How does a small protein grip a site built around an exposed β-strand? The strand's backbone offers hydrogen bonds that require close alignment, while its side chains mix greasy surface with charge. A binder has to accommodate both. The target here is the LexA repressor from Actinomycetota, and the starting design is a 70-residue minibinder.

Target sequence: MSGPRVKVLTPIRRSILEFIISQQRLRGFPPSVREIGEAVGLNSSSSVHAQLKALQESGYLRKDPTKPRSITVSWESDTAAGDLSGETETVQVPLVGRVAAGTGVYAEQEIIDSFTLPRSLTGGGELFVLRVKGDSMTGDAILDGDYVVVRRQQSVEPNHIAVVGTPNDEATIKRVTTNGGYVTLIPSNPAYAPMVFPAEEITVYGRVVNILRSI

Starting binder: SFDYKKFVKEIDKAMKKQGVPGTNYGILQSKDPKEIEKITKKLRKEVKKIKKKYGNDDKKVYLMIRPRNQ

Predicted starting complex, target first:
């Protein structure tokens, strides 16, 4: 016995849904109406809007009326249908392979995947995820192979864990303190010593707000 | 066929037993990294059993751990 969604998921609508999911994974936000039309061969925005409306009416998409460019995918199998209309708001957070300074624009080659995370746990701001390599922060429960959720910001308060760049490391995870014109990077593992740099040699990419660990 | 709703309920029950509530993500906050590791090991054993029961060894289950702040 099939549910109503099977009856309305035509080939063109499936292509649109798959494109939206893929773009959210690739870059961390949904595609525009124009991008959708180009991807699936629809030559007018009204044609794309009609298909999106059909997907919304069928429960495969949600559109936030206060955010005209937002699209949330609500696709699950009929047997596992958690009622997404009653669930906690989520945010798509890109998994990146490299950090970028400045404006925070990600190259498409730097986005590897994405995570769907509860907004209540990540907080606000621009977020990205990095995979942890190494063991310098094990005393703060950050292990090799974990992921860190990072809020992009250019400074960090004392006692916070940050992702920073140094002359020797493109990106490293440490607790950060400042004193005068110097920044001290503090590992959380006795096998590693604190390092001190002039502040102008350090790039702060963001603050670690969560750790994700596969189990 | 895979019963996602029942799978999630069993994962959630295992998380709550270890004091790590949440839906689809266990929320673990502790000032002791050894406690976190102990809970992680216990949860991995339980989750492995649940994955085998539902025939879905490749399903990713995550803990969300809040870093220690001072």
């Amino acid at each position: 016995m099939s549910g109503p969604r099977v009856k309305v998921l035509t080939p063109i609508r499936r292509s649109i849904l798959e494109f939206i999911i893929s773009q959210q994974r690739l870059r961390g936000f949904p595609p525009s109406v124009r991008e959708i039309g180009e991807a699936v061969g629809l030559n007018s925005s009204s044609s794309v809007h009609a298909q999106l409306k059909a997907l919304q009416e069928s429960g495969y998409l949600r559109k936030d009326p206060t955010k005209p460019r937002s699209i949330t995918v609500s696709w699950e199998s009929d047997t596992a249908a958690g009622d997404l209309s009653g669930e906690t708001e989520t945010v798509q957070v890109p998994l990146v392979g490299r950090v970028a300074a400045g404006t925070g624009v990600y190259a498409e080659q730097e986005i590897i995947d994405s995570f769907t995370l509860p907004r209540s746990l990540t907080g606000g701001g621009e977020l990205f995820v990095l995979r942890v390599k190494g063991d310098s922060m094990t005393g703060d429960a950050i292990l090799d192979g974990d992921y860190v959720v990072v809020r992009r910001q250019q400074s960090v308060e004392p006692n916070h864990i940050a992702v920073v760049g140094t002359p020797n490391d493109e990106a490293t995870i440490k607790r950060v303190t400042t004193n005068g014109g110097y920044v001290t990077l503090i590992p959380s593992n006795p096998a590693y010593a604190p390092m001190v740099f002039p502040a102008e040699e350090i790039t702060v990419y963001g603050r670690v707000v969560n750790i994700l660990r596969s189990i | 066929s895979f019963d996602y709703k029942k799978f999630v309920k069993e994962i959630d029950k295992a998380m709550k037993k270890q004091g790590v509530p949440g839906t689809n993500y266990g929320i673990l906050q502790s000032k002791d990294p050894k406690e976190i590791e102990k809970i992680t090991k216990k949860l991995r054993k339980e989750v492995k059993k649940i994955k085998k029961k539902y025939g879905n060894d490749d399903k990713k289950v995550y803990l969300m751990i809040r870093p220690r702040n001072q």

All structures and outcomes below reflect a computer's prediction of the interface, and none comes from a lab measurement.

At the start, binder residues Val61, Leu63 and Ile65 form backbone hydrogen bonds with the target's Ile215, Arg213 and Ile211, respectively. The binder's second helix lies against the same stretch. Mutations always refer to the binder, and each candidate is built on and compared with the reference, the best design so far.

Should we expect M15E, V61M and I65L together to boost binding?

Result: No, expect essentially no change. Binder Met61 and Leu65 keep their backbone hydrogen bonds and still rest against target Ile215 and Ile211, suggesting that similar hydrophobic residues can serve here. Position 15, in the first helix, gives up only a glancing contact. Positions 65 and 40 lose their contact and hydrogen bond, respectively, with target Arg213, at no evident net cost.

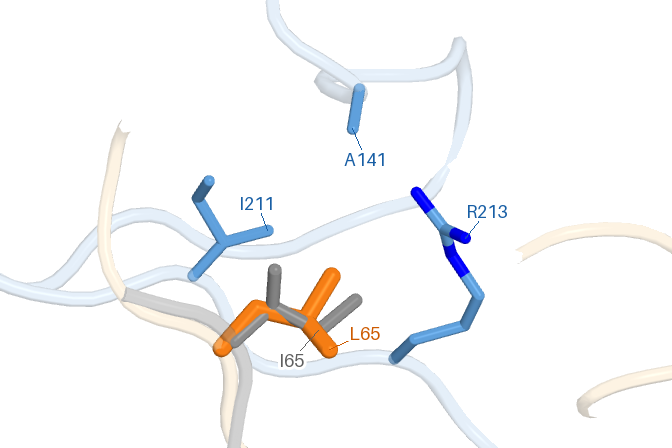
I65L beside target Ala141, Ile211 and Arg213, with the old side chain gray, the new one orange and target residues blue. The close-ups each come from a single predicted structure, whose polar contacts are dashed; the text counts only contacts that most of the models share.

Should L63Y be considered a gain-of-binding variant?

Result: No, it is predicted to lose binding. This strand position keeps its backbone bond to target Arg213 and its contact with Ile215, and the ring adds packing on Arg213. However, binder Thr40 loses its hydrogen bond to that arginine, and Met64 leaves target Pro118. Tyrosine may be too bulky to fit without disturbing its neighbours.

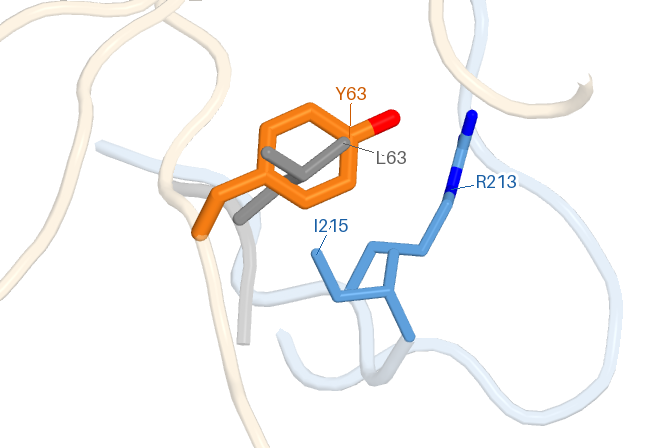
L63Y with target Arg213 and Ile215, the old binder overlaid on the new pose.

Does the binder bind the target better with M64F?

Result: No, about the same in the prediction. In the binder's strand, Met64 lies against target Pro118, Leu121, Asn210 and Leu212. Phenylalanine trades Pro118 for Leu117 and keeps the rest. This largely greasy patch appears to accept either hydrophobic side chain.

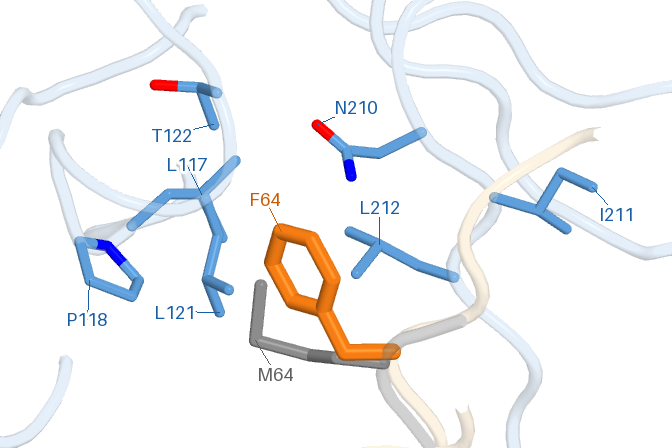
M64F among target Leu117, Pro118, Leu121, Asn210 and Leu212, the old binder overlaid on the new pose.

Is the combination of M15Y, V61A and L63E favourable or unfavourable for binding?

Result: Strongly unfavourable, as modelled. The candidate cannot be placed reliably on the target, so its contacts are unknown. Binder Val61 and Leu63 both cover target Ile215 in the reference. Shrinking one and charging the other could undermine that patch, but their effects cannot be separated from each other or from M15Y.

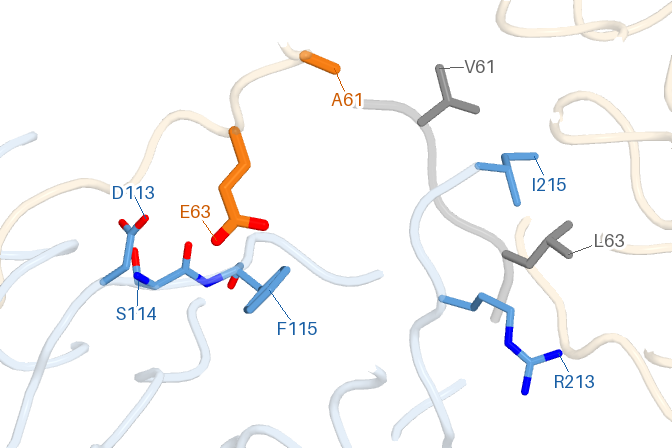
L63E and V61A overlaid on the earlier pose, near target Phe115, Arg213 and Ile215.

After R44W, does binding go down?

Result: Yes, predicted binding goes down. From the second helix, binder Arg44 both leans on target Ile215 and hydrogen-bonds to the backbone of Ser214. Tryptophan keeps only the packing, and a new contact between binder Tyr25 and target Leu212 does not compensate. Arginine probably suits this spot because it combines a greasy stem with a far-reaching hydrogen-bond donor.

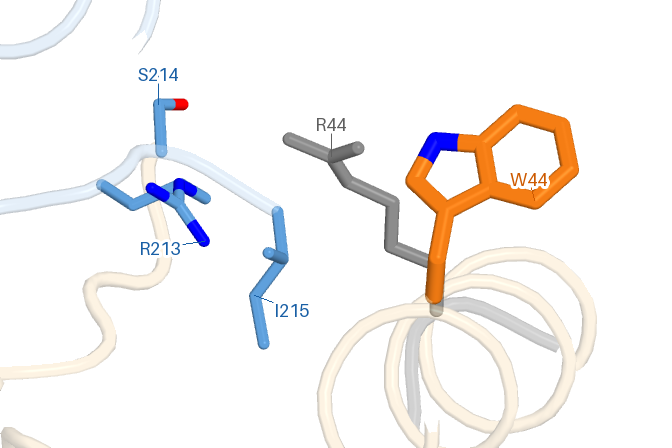
R44W next to target Arg213, Ser214 and Ile215.

Should we expect a boost from Y4V, R44D and M64Y together?

Result: No, expect a decline. Binder Val4 finds target Glu18 and Ser22, while Tyr64 stays in the greasy patch and bonds to the backbone of target Arg27. But the short Asp44 misses target Ser214 and only grazes Ile215, and binder Thr40 loses its bond to Arg213. Given R44W, position 44 is a plausible culprit, though it is not isolated here.

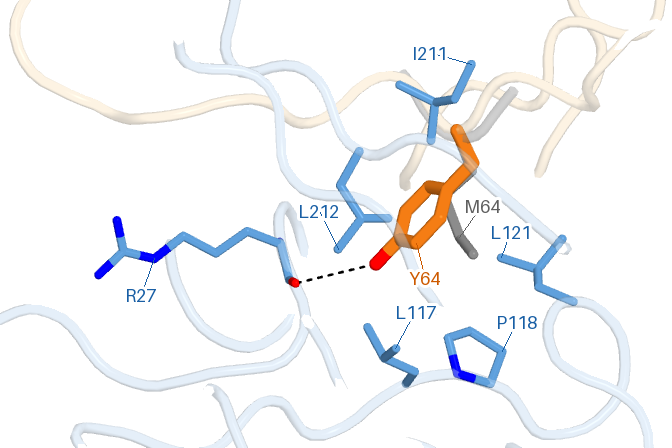
M64Y with target Arg27, Leu117, Pro118, Leu121 and Leu212, the old binder overlaid on the new pose.

Does I27Q count as a gain-of-binding variant?

Result: Yes, it gains predicted binding and becomes the reference. In a binder loop, Ile27 packs against target Leu121, whereas glutamine only brushes Leu121 and Asn210. The binder repositions, and its terminal Gln70 gains a hydrogen bond to the backbone of target Ile161 and contact with Arg207. The benefit may come from this new seating, since the local contact hardly explains it.

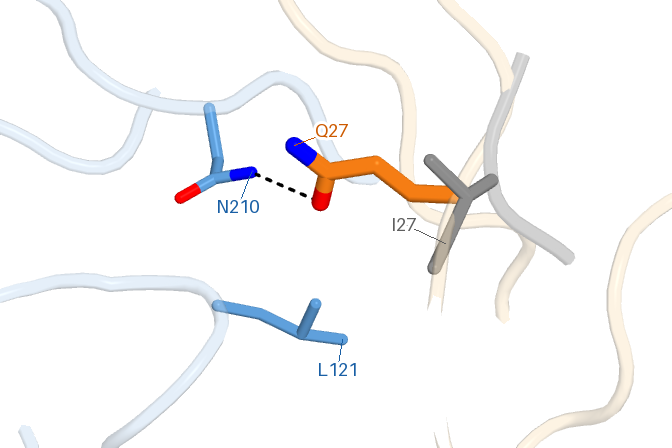
I27Q near target Leu121 and Asn210.

Does D12H make the binder bind better?

Result: No, the predicted binding is about the same. In the first helix, Asp12 skims target Trp75 and Leu84. Histidine settles against target Val73 and Ser74 and bonds to the Ser74 backbone, while binder Gln70 leaves target Arg207. Extra contact outside the main site seems to bring no net benefit.

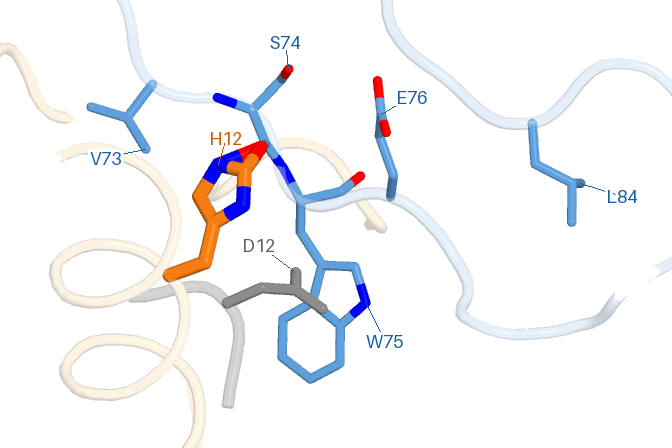
D12H with target Val73, Ser74, Trp75 and Leu84.

Is M64E favourable or unfavourable for binding?

Result: Unfavourable, according to the prediction. Glutamate still reaches target Leu121, Asn210 and Leu212 and even hydrogen-bonds to Asn210, but Pro118 drops away and the pose changes. Putting a carboxylate among leucines probably costs more in lost hydration than the bond repays, a cost that phenylalanine avoids.

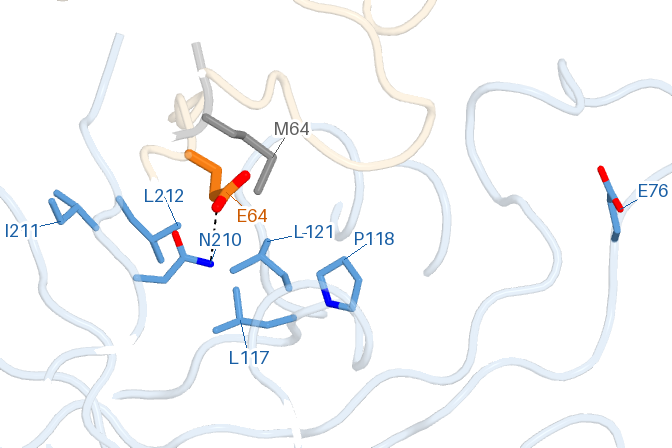
M64E among target Pro118, Leu121, Asn210 and Leu212.

With K59L, does binding drop?

Result: No, it stays level in the model. The binder's loop residue Lys59 has no consistent partner, while leucine touches the target from Pro68 through Ile71. Binder Tyr4 also meets target Phe29, and Gln70 loses target Arg207. Again, added peripheral contacts do not translate into a better design.

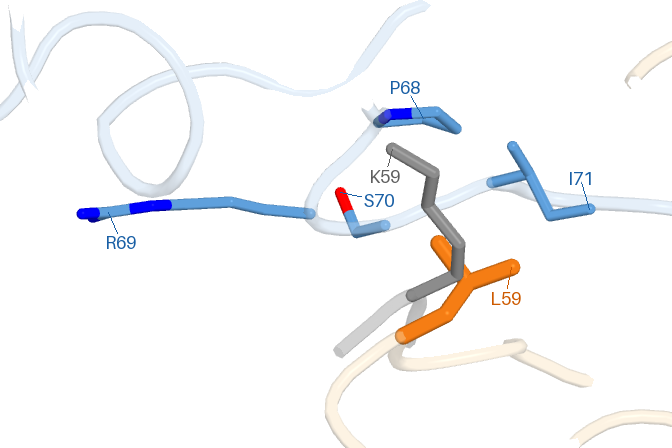
K59L beside target Pro68, Arg69, Ser70 and Ile71, the old binder overlaid on the new pose.

Should we expect Y25H to boost binding?

Result: No, expect little or no change. Although binder Tyr25 contacts the target in the starting design, this loop residue has no lasting partner in the current reference. Histidine just grazes target Pro118 and Leu121, so there is apparently little to lose or gain.

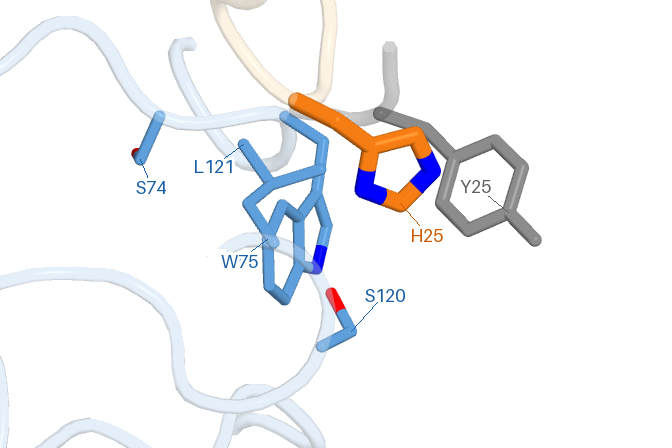
Y25H near target Ser120 and Leu121, the old binder overlaid on the new pose.

Do V8I, Q27L and R44M add up to a gain-of-binding variant?

Result: No, they lose predicted binding. Binder position 8 lets go of target Trp75, and Leu27 restores hydrophobic packing on Leu121. Met44 covers target Ile215 but cannot make arginine's bond to Ser214. The binder moves, and its Gln70 loses target Ile161's hydrogen bond and Arg207's contact. The changes at 27 and 44 are both suspects in light of earlier candidates.

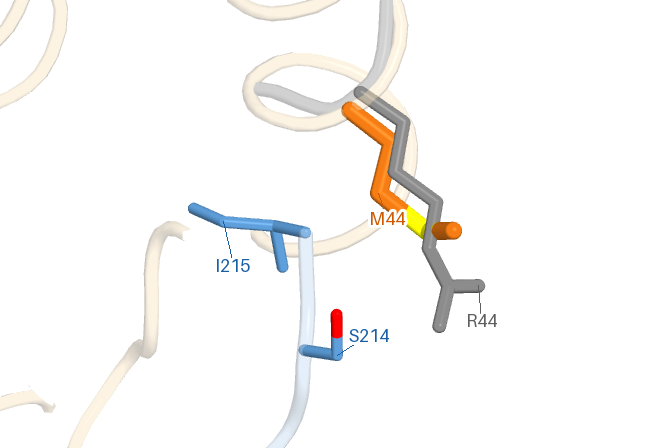
R44M with target Ser214 and Ile215, the old binder overlaid on the new pose.

Is binding better with T23F, N24M and Q27N?

Result: No, it is predicted to be worse. In this binder loop, position 23 switches from target Thr79 to Leu84, position 24 remains unengaged, and Asn27 sits on target Leu121. The pose changes, and binder Gln70 leaves target Arg207. Neutral candidates lose that contact too, so the contacts offer no clear explanation.

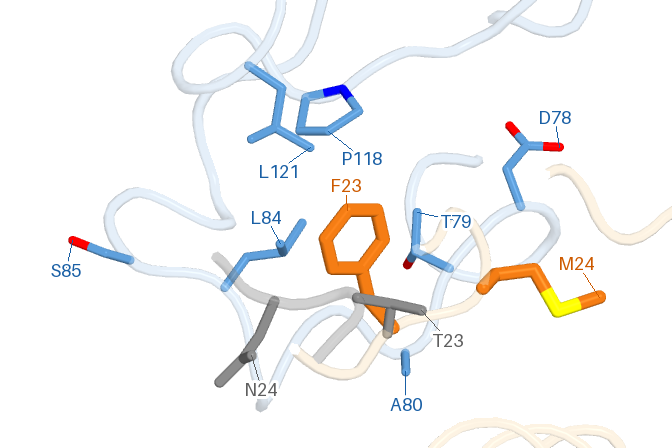
T23F and N24M with target Thr79, Leu84, Pro118 and Leu121.

Are V8W, Y25N and K59Q together favourable or unfavourable for binding?

Result: Favourable in the prediction, and all three join I27Q in the new reference. Binder Val8 contacts target Trp75, whereas Trp8 lies against helical Leu26, a reasonable partner for a broad aromatic ring. Previously unengaged positions 25 and 59 now lightly touch target Leu121 and Arg27. As the binder shifts, its Pro67 gains target Val208 and its Gln70 loses Arg207. No single mutation can be credited.

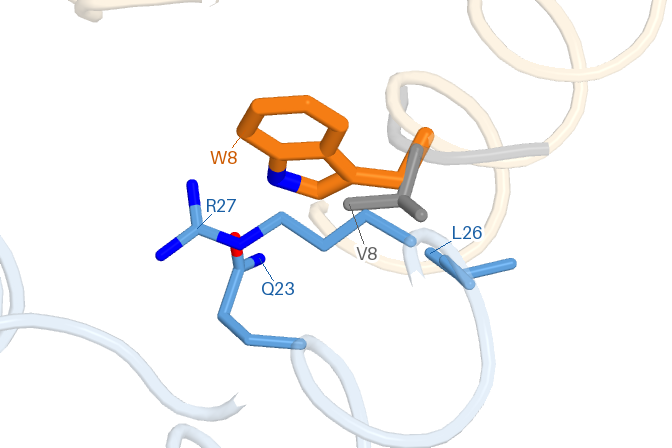
V8W with target Gln23, Leu26 and Arg27, the old binder overlaid on the new pose.

After V47E, Q59E and Q70M, does binding go down?

Result: Yes, the model has it going down. Binder Gln70 packs against target His160 and Ile161 and bonds to the backbones of Ile161 and Val208. Methionine loses all of this, merely skimming Asn159 and Arg175. In the second helix, Glu47 puts a charge against target Ile215, while Glu59 loses touch with target Arg27, and the pose moves. Either the lost bonds or the misplaced charge could be responsible.

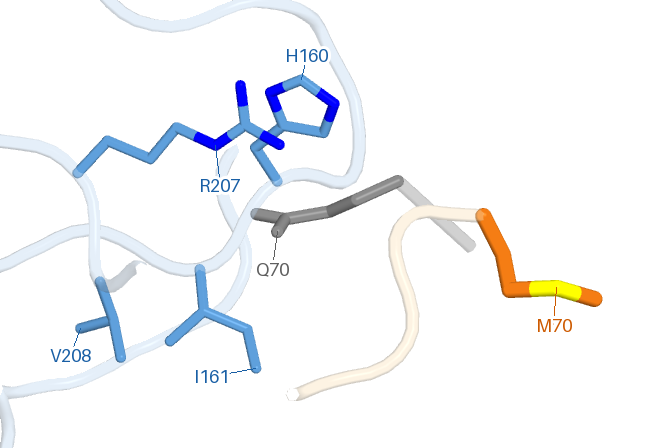
Q70M with target His160, Ile161, Arg207 and Val208.

Should we expect V61S to boost binding?

Result: No, a decline is expected. Just ahead of the binder's strand, serine keeps the backbone bond to target Ile215 and adds a side-chain hydrogen bond to its backbone. But valine's packing disappears, the pose shifts, and binder Leu63 also leaves Ile215. Hydrophobic cover seems worth more here than another polar bond.

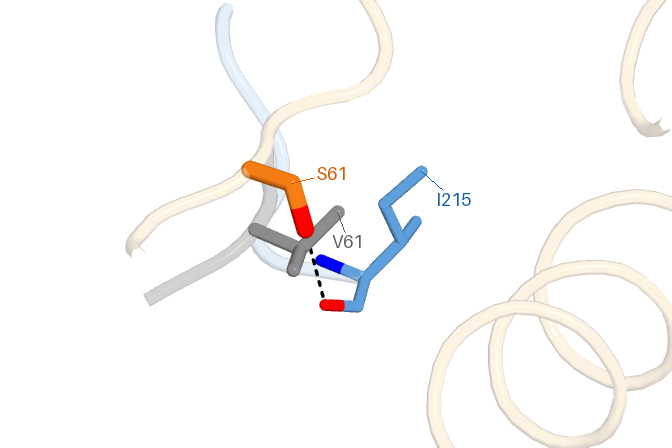
V61S beside target Ile215.

Should V61L be considered a gain-of-binding variant?

Result: No, its predicted effect is neutral. Leucine preserves both the backbone bond and the packing on target Ile215. As with serine, the pose shifts and binder Leu63 loses Ile215. That comparison points to the greasy side chain at 61 as the important difference.

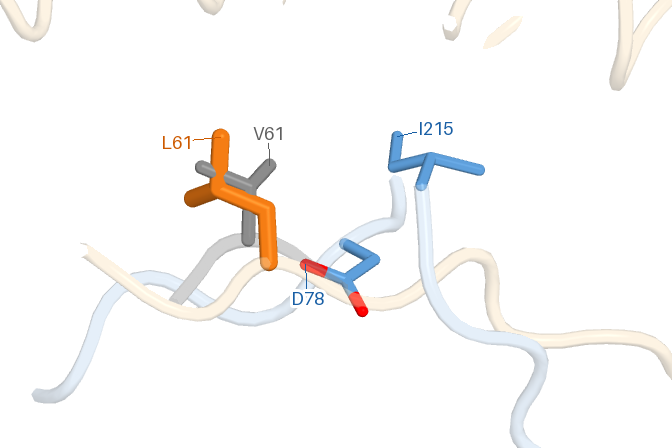
V61L with target Asp78 and Ile215.

Does the binder bind better with I36V?

Result: No, about the same, as computed. In the second helix, Ile36 only brushes target Ala141 and Arg213. Valine rests on Ala141, and binder Pro67 picks up target Ile211. Either branched hydrophobic residue appears adequate at this edge.

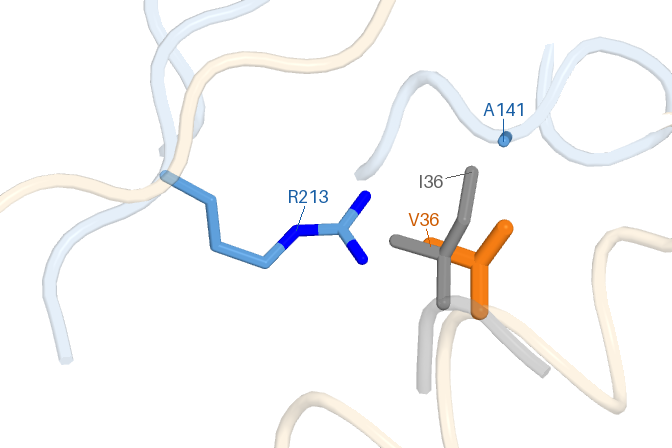
I36V near target Ala141 and Arg213.

The best design overall carries V8W, Y25N, I27Q and K59Q. It is predicted to bind far better than the starting design, with a confidently modelled interface.

Final binder: SFDYKKFWKEIDKAMKKQGVPGTNNGQLQSKDPKEIEKITKKLRKEVKKIKKKYGNDDQKVYLMIRPRNQ

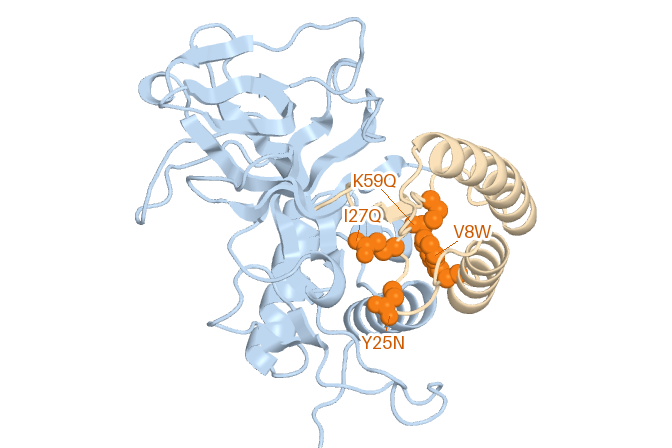
The final complex, with the target pale blue, the binder pale orange and side chains that differ from the start shown as orange spheres.

So what does this target want? The predictions favor backbone pairing from binder positions 61, 63 and 65 to target Ile211 through Ile215, backed by hydrophobic side chains. Target Ile215 is surrounded by binder Leu43, Arg44, Val47 and Val61. Valine or leucine works at 61, leucine outperforms tyrosine at 63, and methionine or phenylalanine suits the patch of target Leu121 and Leu212 facing position 64. Binder Tyr62 and Pro67, never varied here, add packing along the strand.

The favored polar contacts are specific: binder Arg44 reaches the backbone of target Ser214, and Gln70 reaches those of Ile161 and Val208. Glutamine is preferred to isoleucine at 27, possibly through its effect on the pose. Trp8 against target Leu26 belongs to a favored combination, though its own share is unknown.

The predictions argue against replacing Arg44, placing serine at 61, crowding 63 or putting a charge at 64. An extra hydrogen bond does not appear to make up for disrupting hydrophobic packing, and more contact at the margins is no guarantee of better predicted binding.